Scientist: The target is the vacuolar H+-transporting two-sector ATPase F subunit from Entomospira: MQYYVIGGEDVVLGFHMAGVAGSAVHDEEEVKESFREALSRSDVSVILIEESMADLIRDDVDNYIFSHEFPLICEIPGTQGRDQSRPSLRDLAVRAMGVKI

The starting nanobody, numbered sequentially along its chain, is: QVQLVESGGGLVQAGGSLRLSCAASGSEGIILLMGWYRQAPGKQRELVATISISGRTSYADSVKGRFTISRDNAKNTVYLQMNSLKPEDTAVYYCRHYVARINDPDSYWGQGTQVTVSS

Modelled complex:
């Protein structure tokens, strides 16, 4: 089972430091391409997608979630400095991926 | 390791409301996703609603505007507020938690709670 992350460069870099592969994306077209690529990978069981990127392709994400059980699609927060009530991106990368990071 | 306990099911008349709860106990990592599924007799289990760790929600078309999913991260609990219930909502409702661990890739299911909506 493997994670795959789709997001901005800072998000992807953070997860890459934790050993998680991903694609940095900058606009709607890149998000769609990266999403299709992640879905085509047989080794990916969980897609972590930054919520702002998921919003760019909302219909594609929602249609997939309700028509397929796998891969699991989980929307994650972006790099935000002001909302301390949400898990930080760093905390998510370290804690979710286990101790061997 | 993780045990999920659902509550809040029961018998209700059409147009009524129920609130389901699902609490996790035992050892856990970060819970990436919580969700509710349902299975009516003779039908496949279907996804009803999900809520991500960031609080983003998704709903099946058949329940949009009537059901609300929420989570309490301090209690590792997911809720499903079901309003304007219809007989078609009759099913066993299951909660699911997906826990992010390298050593434990599988999700956890509750045992289910019956919801029966009479006409």
């Amino acid at each position: 089972m493997q994670y795959y992350v789709i997001g901005g460069e800072d998000v992807v870099l953070g997860f890459h430091m934790a050993g998680v592969a991903g694609s940095a994306v900058h606009d709607e077209e890149e998000v769609k391409e990266s999403f299709r690529e992640a879905l085509s990978r047989s080794d990916v069981s969980v897609i972590l997608i930054e919520e702002s990127m998921a919003d760019l392709i909302r219909d594609d994400v929602d249609n997939y979630i309700f028509s397929h059980e796998f891969p699991l699609i989980c929307e994650i927060p972006g790099t935000q400095g002001r909302d301390q009530s949400r898990p930080s991106l760093r905390d998510l990368a370290v804690r979710a991926m286990g101790v061997k990071i | 390791q993780v045990q999920l306990v659902e509550s809040g099911g029961g018998l209700v008349q059409a147009g009524g409301s129920l609130r389901l709860s699902c609490a996790a106990s035992g050892s856990e990592g970060i819970i990436l996703l919580m969700g509710w599924y349902r299975q009516a007799p003779g039908k496949q289990r279907e996804l009803v609603a999900t809520i991500s760790i960031s609080g983003r929600t998704s709903y099946a078309d058949s329940v949009k505007g009537r059901f609300t999913i929420s989570r309490d991260n301090a209690k590792n609990t997911v809720y499903l507020q079901m309003n304007s219930l219809k007989p078609e909502d009759t099913a066993v409702y299951y909660c699911r938690h997906y826990v992010a661990r390298i050593n434990d890739p599988d999700s956890y299911w509750g045992q289910g709670t019956q919801v029966t909506v009479s006409s």

Colleague: All structures here are computed, so every effect on binding is a prediction, not a measurement.

Scientist: What does E28->T in the binder's CDR1 do?

Colleague: Predicted binding is stronger, and this design becomes the incumbent. Neither side chain holds a steady contact with the target, so any benefit is probably indirect. Elsewhere, binder I53 gains packing against target I76, and binder N73 gains a hydrogen bond to the backbone of target S85.

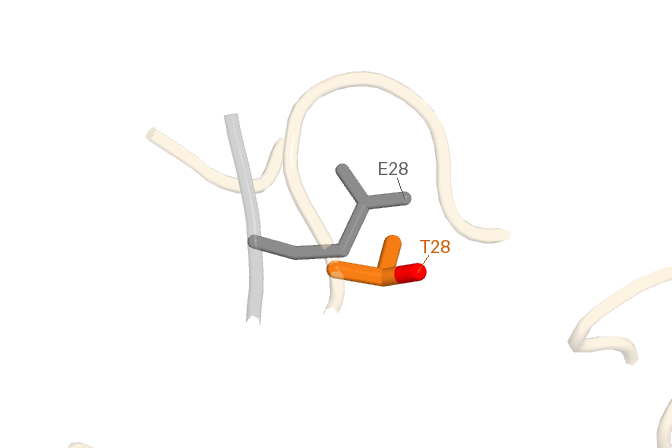
The site of E28->T has no target residue close enough to draw; close-ups show old side chains in gray, new ones in orange and target residues in blue. Dashes in these pictures mark polar contacts in a single prediction; the text counts only contacts that most of the models share.

Scientist: What about I53->V in CDR2 together with R96->K in CDR3?

Colleague: That design is a poorer predicted binder, with no reliable pose. In the incumbent, I53 rests against target C74, I76 and P87, while R96 forms a salt bridge with target E69. Valine is shorter and lysine offers fewer hydrogen-bonding options, but either replacement could be responsible.

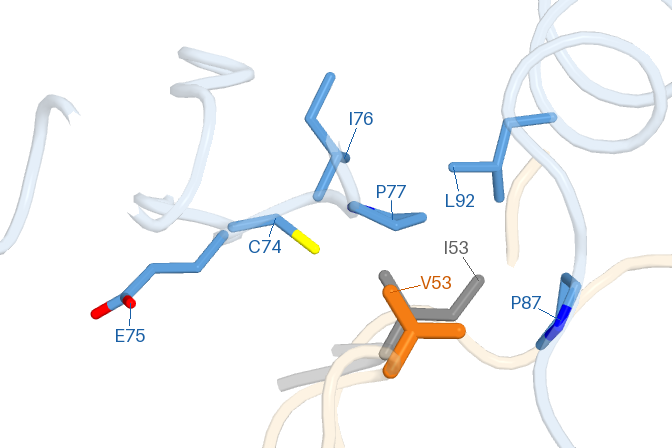
I53->V is shown with target C74, I76, P87 and L92.

Scientist: Suppose we combine L32->Y in CDR1 with A100->Q in CDR3?

Colleague: It comes out far behind in the prediction, and its placement is uncertain. The original leucine touches target C74, and the alanine touches target A96. Both replacements add bulk and polarity at nonpolar contacts, which may be hard to accommodate.

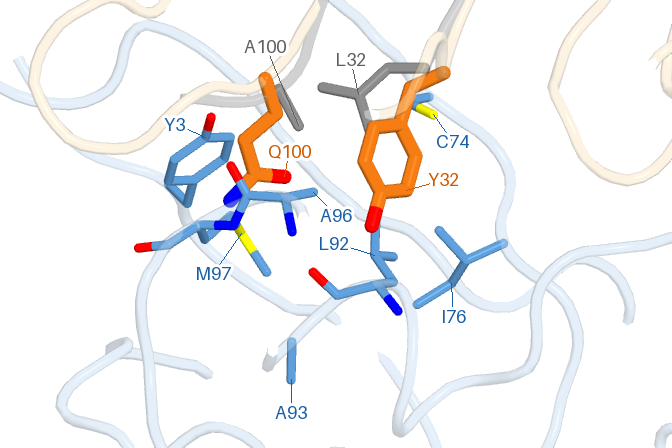
L32->Y and A100->Q are laid onto the earlier design's pose, near target Y3, C74, L92 and A96.

Scientist: How does N103->G in CDR3 fare?

Colleague: Predicted binding is essentially unchanged, so the incumbent stays. Asparagine only grazes target M1, Q2 and Y3, and glycine still brushes M1 and Y3. The side chain seems to contribute little.

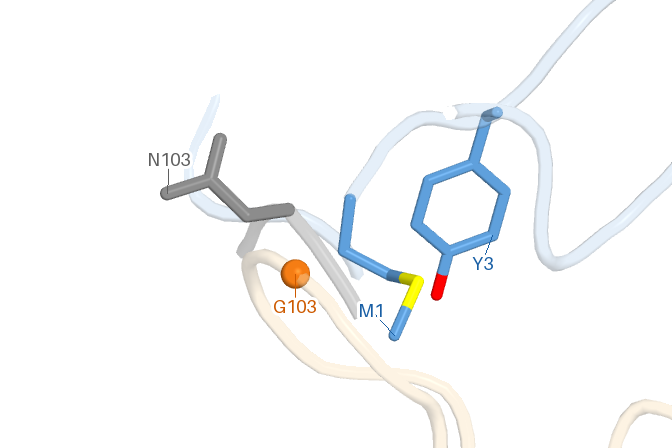
N103->G is shown beside target M1 and Y3.

Scientist: And S52->H in CDR2?

Colleague: By the model, it is far less likely to bind, and no dependable pose emerges. Serine lies against target E75 and hydrogen-bonds to its backbone. In this design, the larger ring may struggle to preserve that arrangement.

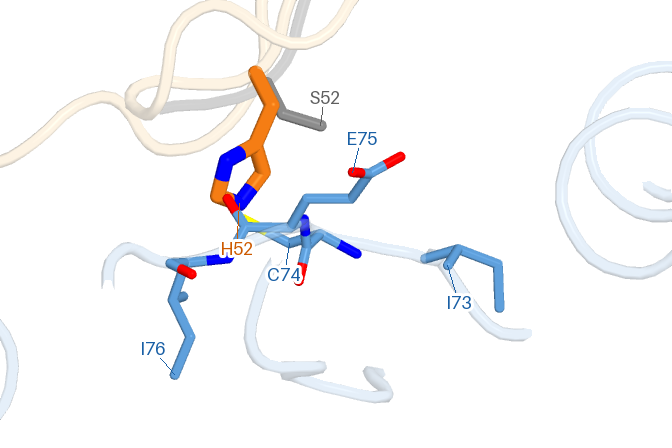
S52->H is laid onto the earlier design's pose, beside target I73, C74, E75 and I76.

Scientist: What happens with P105->V in CDR3?

Colleague: Predicted binding is much stronger, making this the new incumbent. Proline contacts target Y3 and V46, whereas valine keeps only V46. However, the backbone of neighboring binder D104 now hydrogen-bonds to target Y3, and binder L33 gains contact with target L72, though binder N73 loses its bond to target S85. Removing proline's ring may let the loop settle against the target's strand.

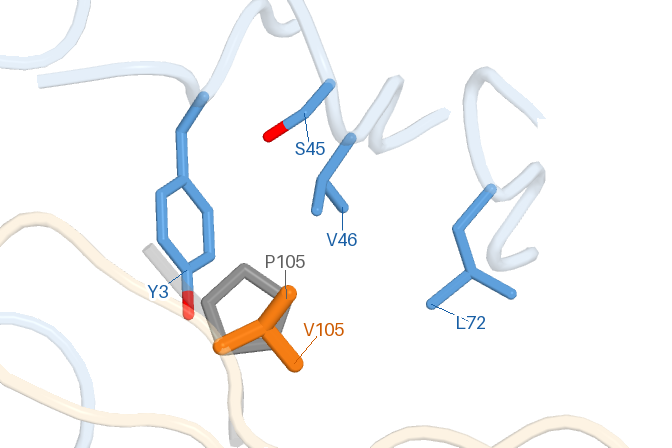
P105->V is shown with target Y3, S45, V46 and L72.

Scientist: How about L33->R in CDR1 plus N103->D in CDR3?

Colleague: The pair comes out ahead in the prediction, and both are carried forward. Arginine retains leucine's packing on target L72 and adds a hydrogen bond to the backbone of target I73, a job suited to its long stem and polar tip. Aspartate turns asparagine's glancing contacts into a backbone-to-backbone bond with target Q2. Binder S52 and I53 also gain contact with target C74. Neither replacement can take the credit alone.

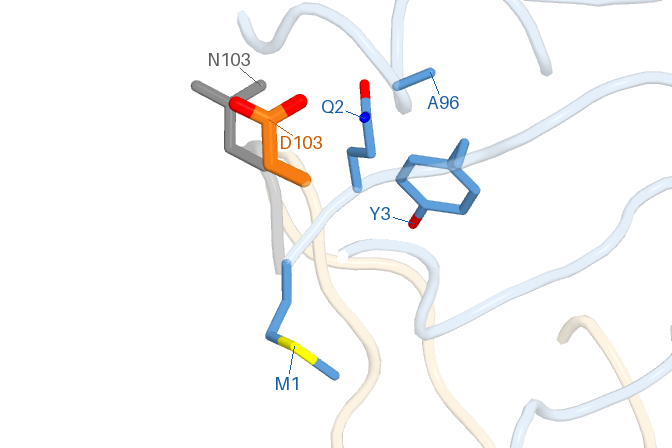
N103->D is shown with target M1, Q2, Y3 and A96.

Scientist: What do L32->I in CDR1 and T50->V in CDR2 do together?

Colleague: They give a much poorer predicted binder. Leucine sits against target L72 and C74, but isoleucine only skims target C74 and L92. Position 50 makes marginal contact near target I65 either way. Binder R33 and S52 also lose their bonds to the target backbone. Isoleucine's branching nearer the main chain may fit badly, though valine could share the blame.

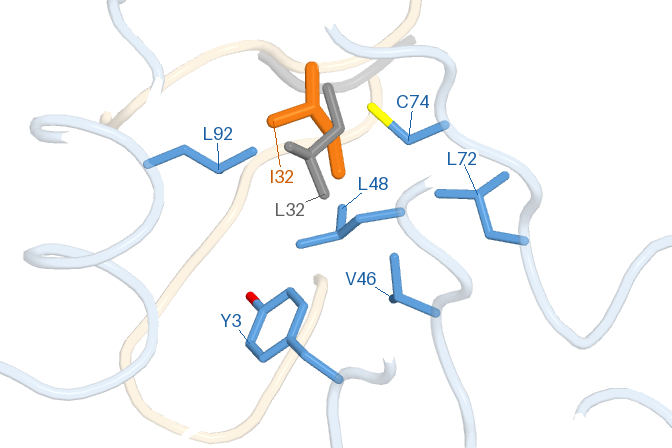
L32->I is shown among target V46, L48, L72, C74 and L92.

Scientist: And I30->Q in CDR1 combined with I53->V?

Colleague: Predicted binding is far weaker. I30 lies along target D91, L92 and R95, and glutamine keeps the latter two while trading D91 for P87. Valine at 53 retains target P87 but lets go of C74 and I76. Binder S52 and S54 each lose a bond to the backbone of target E75. Reduced nonpolar packing may loosen CDR2, although the two effects cannot be separated.

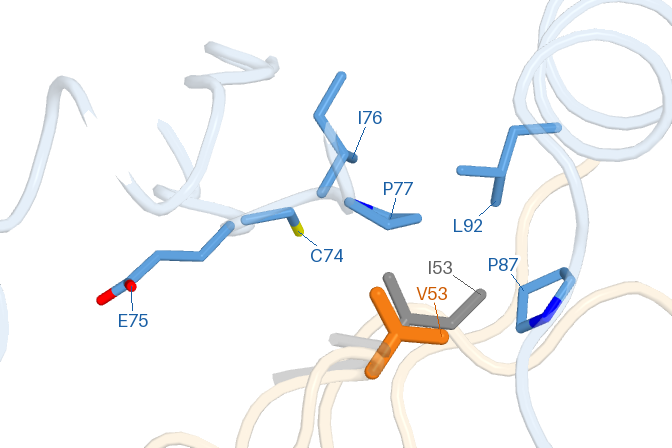
I53->V is shown with target C74, E75, I76 and P87.

Scientist: Does R56->K in CDR2 make a difference?

Colleague: The prediction stays about level, and arginine remains. It forms salt bridges with target E51 and D55, while lysine keeps only the one to D55. Both lie near the like-charged target R58. Either positive side chain appears adequate for this mostly acidic patch.

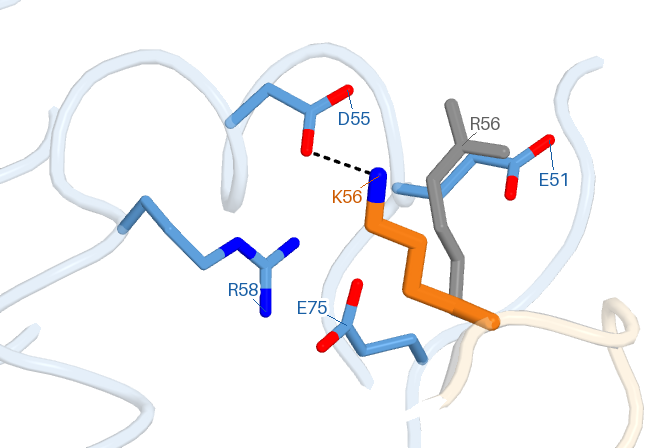
R56->K is shown with target E51, D55, R58 and E75.

Scientist: What about Y59->N, also in CDR2?

Colleague: It is about as likely to bind, by the model, and is not adopted. Both residues make only faint contact with target F66, so the ring seems dispensable. A few other CDR2 contacts disappear without an evident cost.

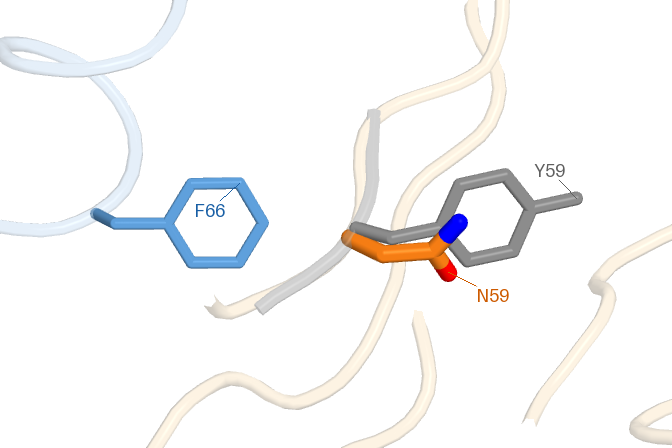
Y59->N is shown beside target F66.

Scientist: How does A100->R in CDR3 turn out?

Colleague: This design falls far behind in the prediction. Alanine nestles against target R95, whereas arginine gives that up and hydrogen-bonds to target Y3. Binder I30 loses target L92, and binder I53 trades target I76 for L92. A long, charged side chain may disturb the fit along this helix, which would also agree with the earlier design containing glutamine here.

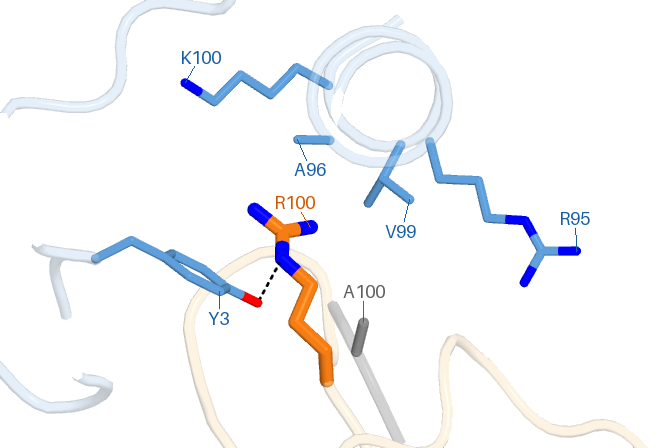
A100->R is shown with target Y3, R95, A96 and K100.

Scientist: What does D103->E do in that loop?

Colleague: Predicted binding hardly moves, so aspartate stays. Both residues bond to target Q2 through backbone atoms alone, which probably explains why the extra length matters little.

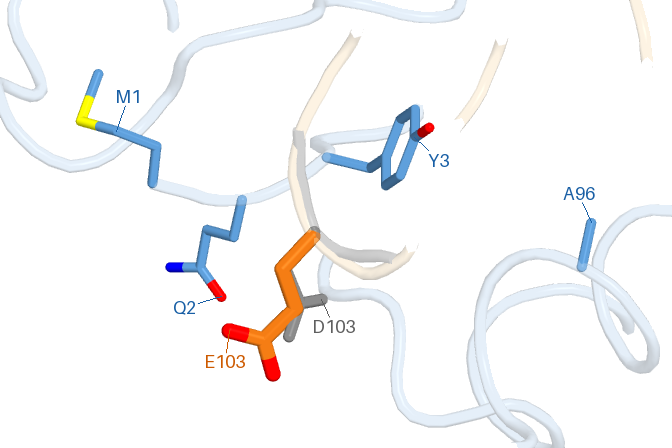
D103->E is shown with target M1, Q2, Y3 and A96.

Scientist: And S58->T in CDR2 with R101->I in CDR3?

Colleague: The result is a comparable predicted binder, and the incumbent holds. Threonine preserves serine's hydrogen bond to target D62, while its packing shifts from target F66 to D62. Position 101 bonds to target Y3 through its own backbone, which isoleucine can do as well as arginine.

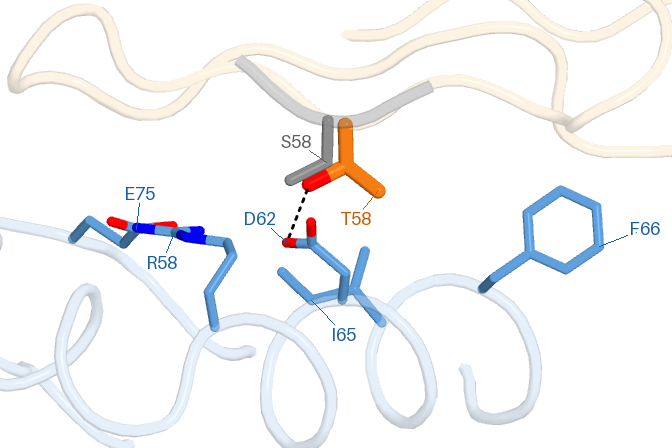
S58->T is shown with target R58, D62, I65 and F66.

Scientist: What about D103->M?

Colleague: It comes out level in the prediction and is not kept. Methionine preserves the backbone bond to target Q2, adds one to target A96, and packs against target M1, Q2 and M97. Those extra contacts bring no evident gain, again suggesting a tolerant position.

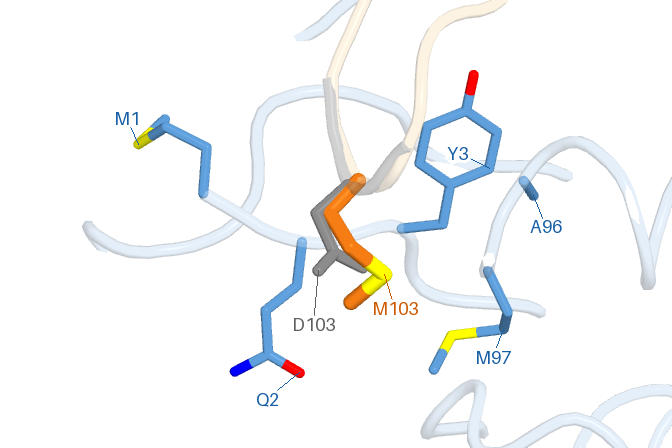
D103->M is shown with target M1, Q2, A96 and M97.

Scientist: What does S52->H do on the present incumbent?

Colleague: Here it is more likely to bind, by the model, and becomes the incumbent. Histidine keeps serine's packing on target E75 and the bond to its backbone, but drops target C74. Binder R56 gains packing against target R58. Those contacts don't explain the reversal from before. The binder has since acquired V105, R33 and D103, which may hold it in a pose that accommodates the ring.

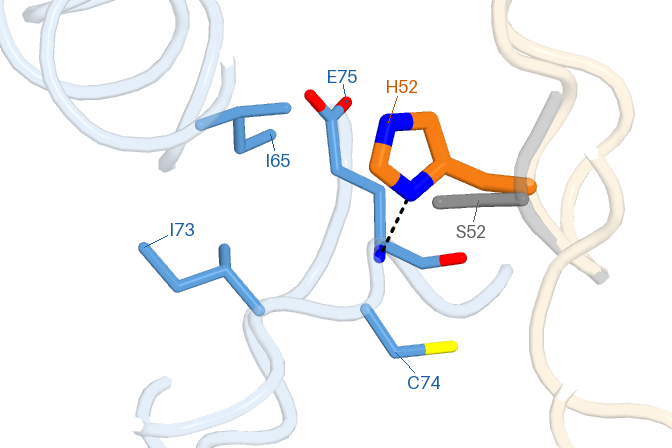
S52->H is shown with target I65, I73, C74 and E75.

Scientist: How does L32->E in CDR1 fare?

Colleague: Predicted binding is much weaker. Leucine's contacts with target L72 and C74 vanish, and glutamate finds no steady partner. Binder D103 and D104 also lose their backbone bonds to target Q2 and Y3. A charge probably suits this nonpolar surface badly, and the earlier designs with tyrosine or isoleucine hint that shape matters too.

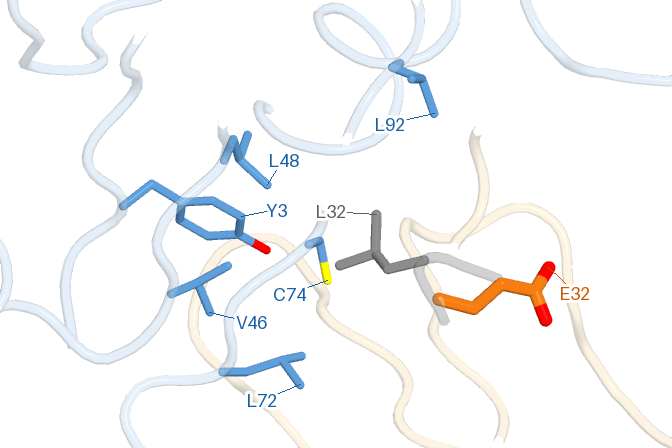
L32->E is shown among target V46, L48, L72, C74 and L92.

Scientist: And I53->W in CDR2?

Colleague: It is neither a better nor a poorer predicted binder, so isoleucine stays. Tryptophan keeps target I76 and P87, gives up C74, and reaches P77, R86 and L92. Binder R71 also gains a salt bridge to target D83. The site seems to have room for a large ring without rewarding it.

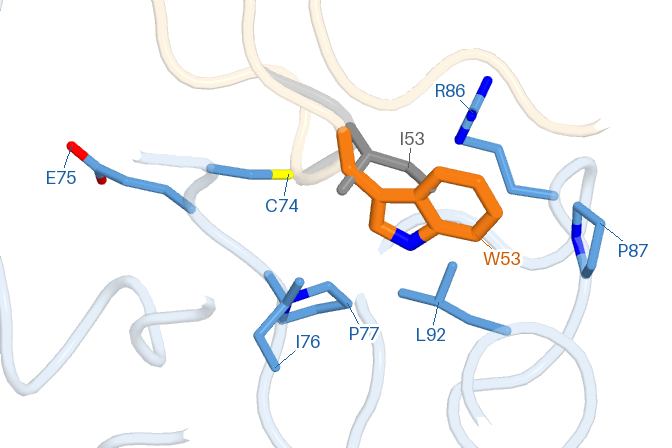
I53->W is shown with target I76, P77, R86, P87 and L92.

Scientist: Which design is best overall?

Colleague: The one carrying E28->T, L33->R, S52->H, N103->D and P105->V. It is a far better predicted binder than the start, with a confidently modeled interface. Its sequence is: QVQLVESGGGLVQAGGSLRLSCAASGSTGIILRMGWYRQAPGKQRELVATIHISGRTSYADSVKGRFTISRDNAKNTVYLQMNSLKPEDTAVYYCRHYVARIDDVDSYWGQGTQVTVSS

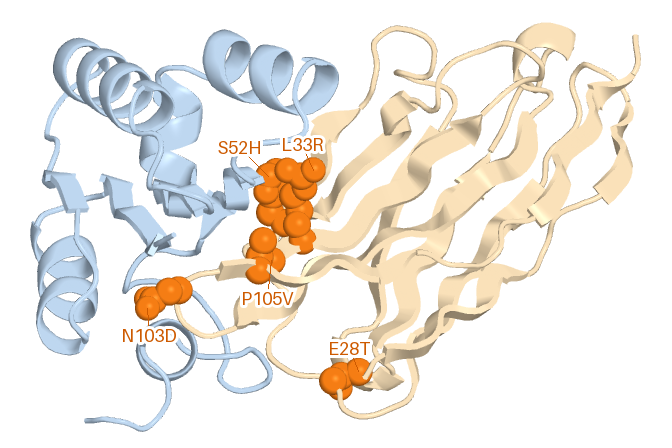
The final complex shows the target in pale blue, the binder in pale orange and side chains that differ from the start as orange spheres.

Scientist: So what does this target want from a binder?

Colleague: The predictions favor nonpolar packing combined with hydrogen bonds to the target's backbone. Leucine at binder 32 covers target L72 and C74, while binder I30 meets the helix at target L92 and R95. Position 53 takes isoleucine or tryptophan against target I76 and P87. Framework L47 and A60 cover target F66, though they were never varied.

Binder R33, H52 and S54 bond to the target backbone at I73 and E75, with histidine favored only alongside the other retained replacements. A positive residue at binder 56 complements target D55, and a small hydroxyl side chain at 58 reaches target D62. In CDR3, valine is preferred to proline at 105, and backbone bonds to target Q2 and Y3 leave latitude in the side chains at 101 and 103.

The predictions argue against a charge at binder 32 or a long, charged residue at 100. Because the evidence comes from paired replacements, they warn more tentatively against other shapes at 32, glutamine at 30 and valine at 53.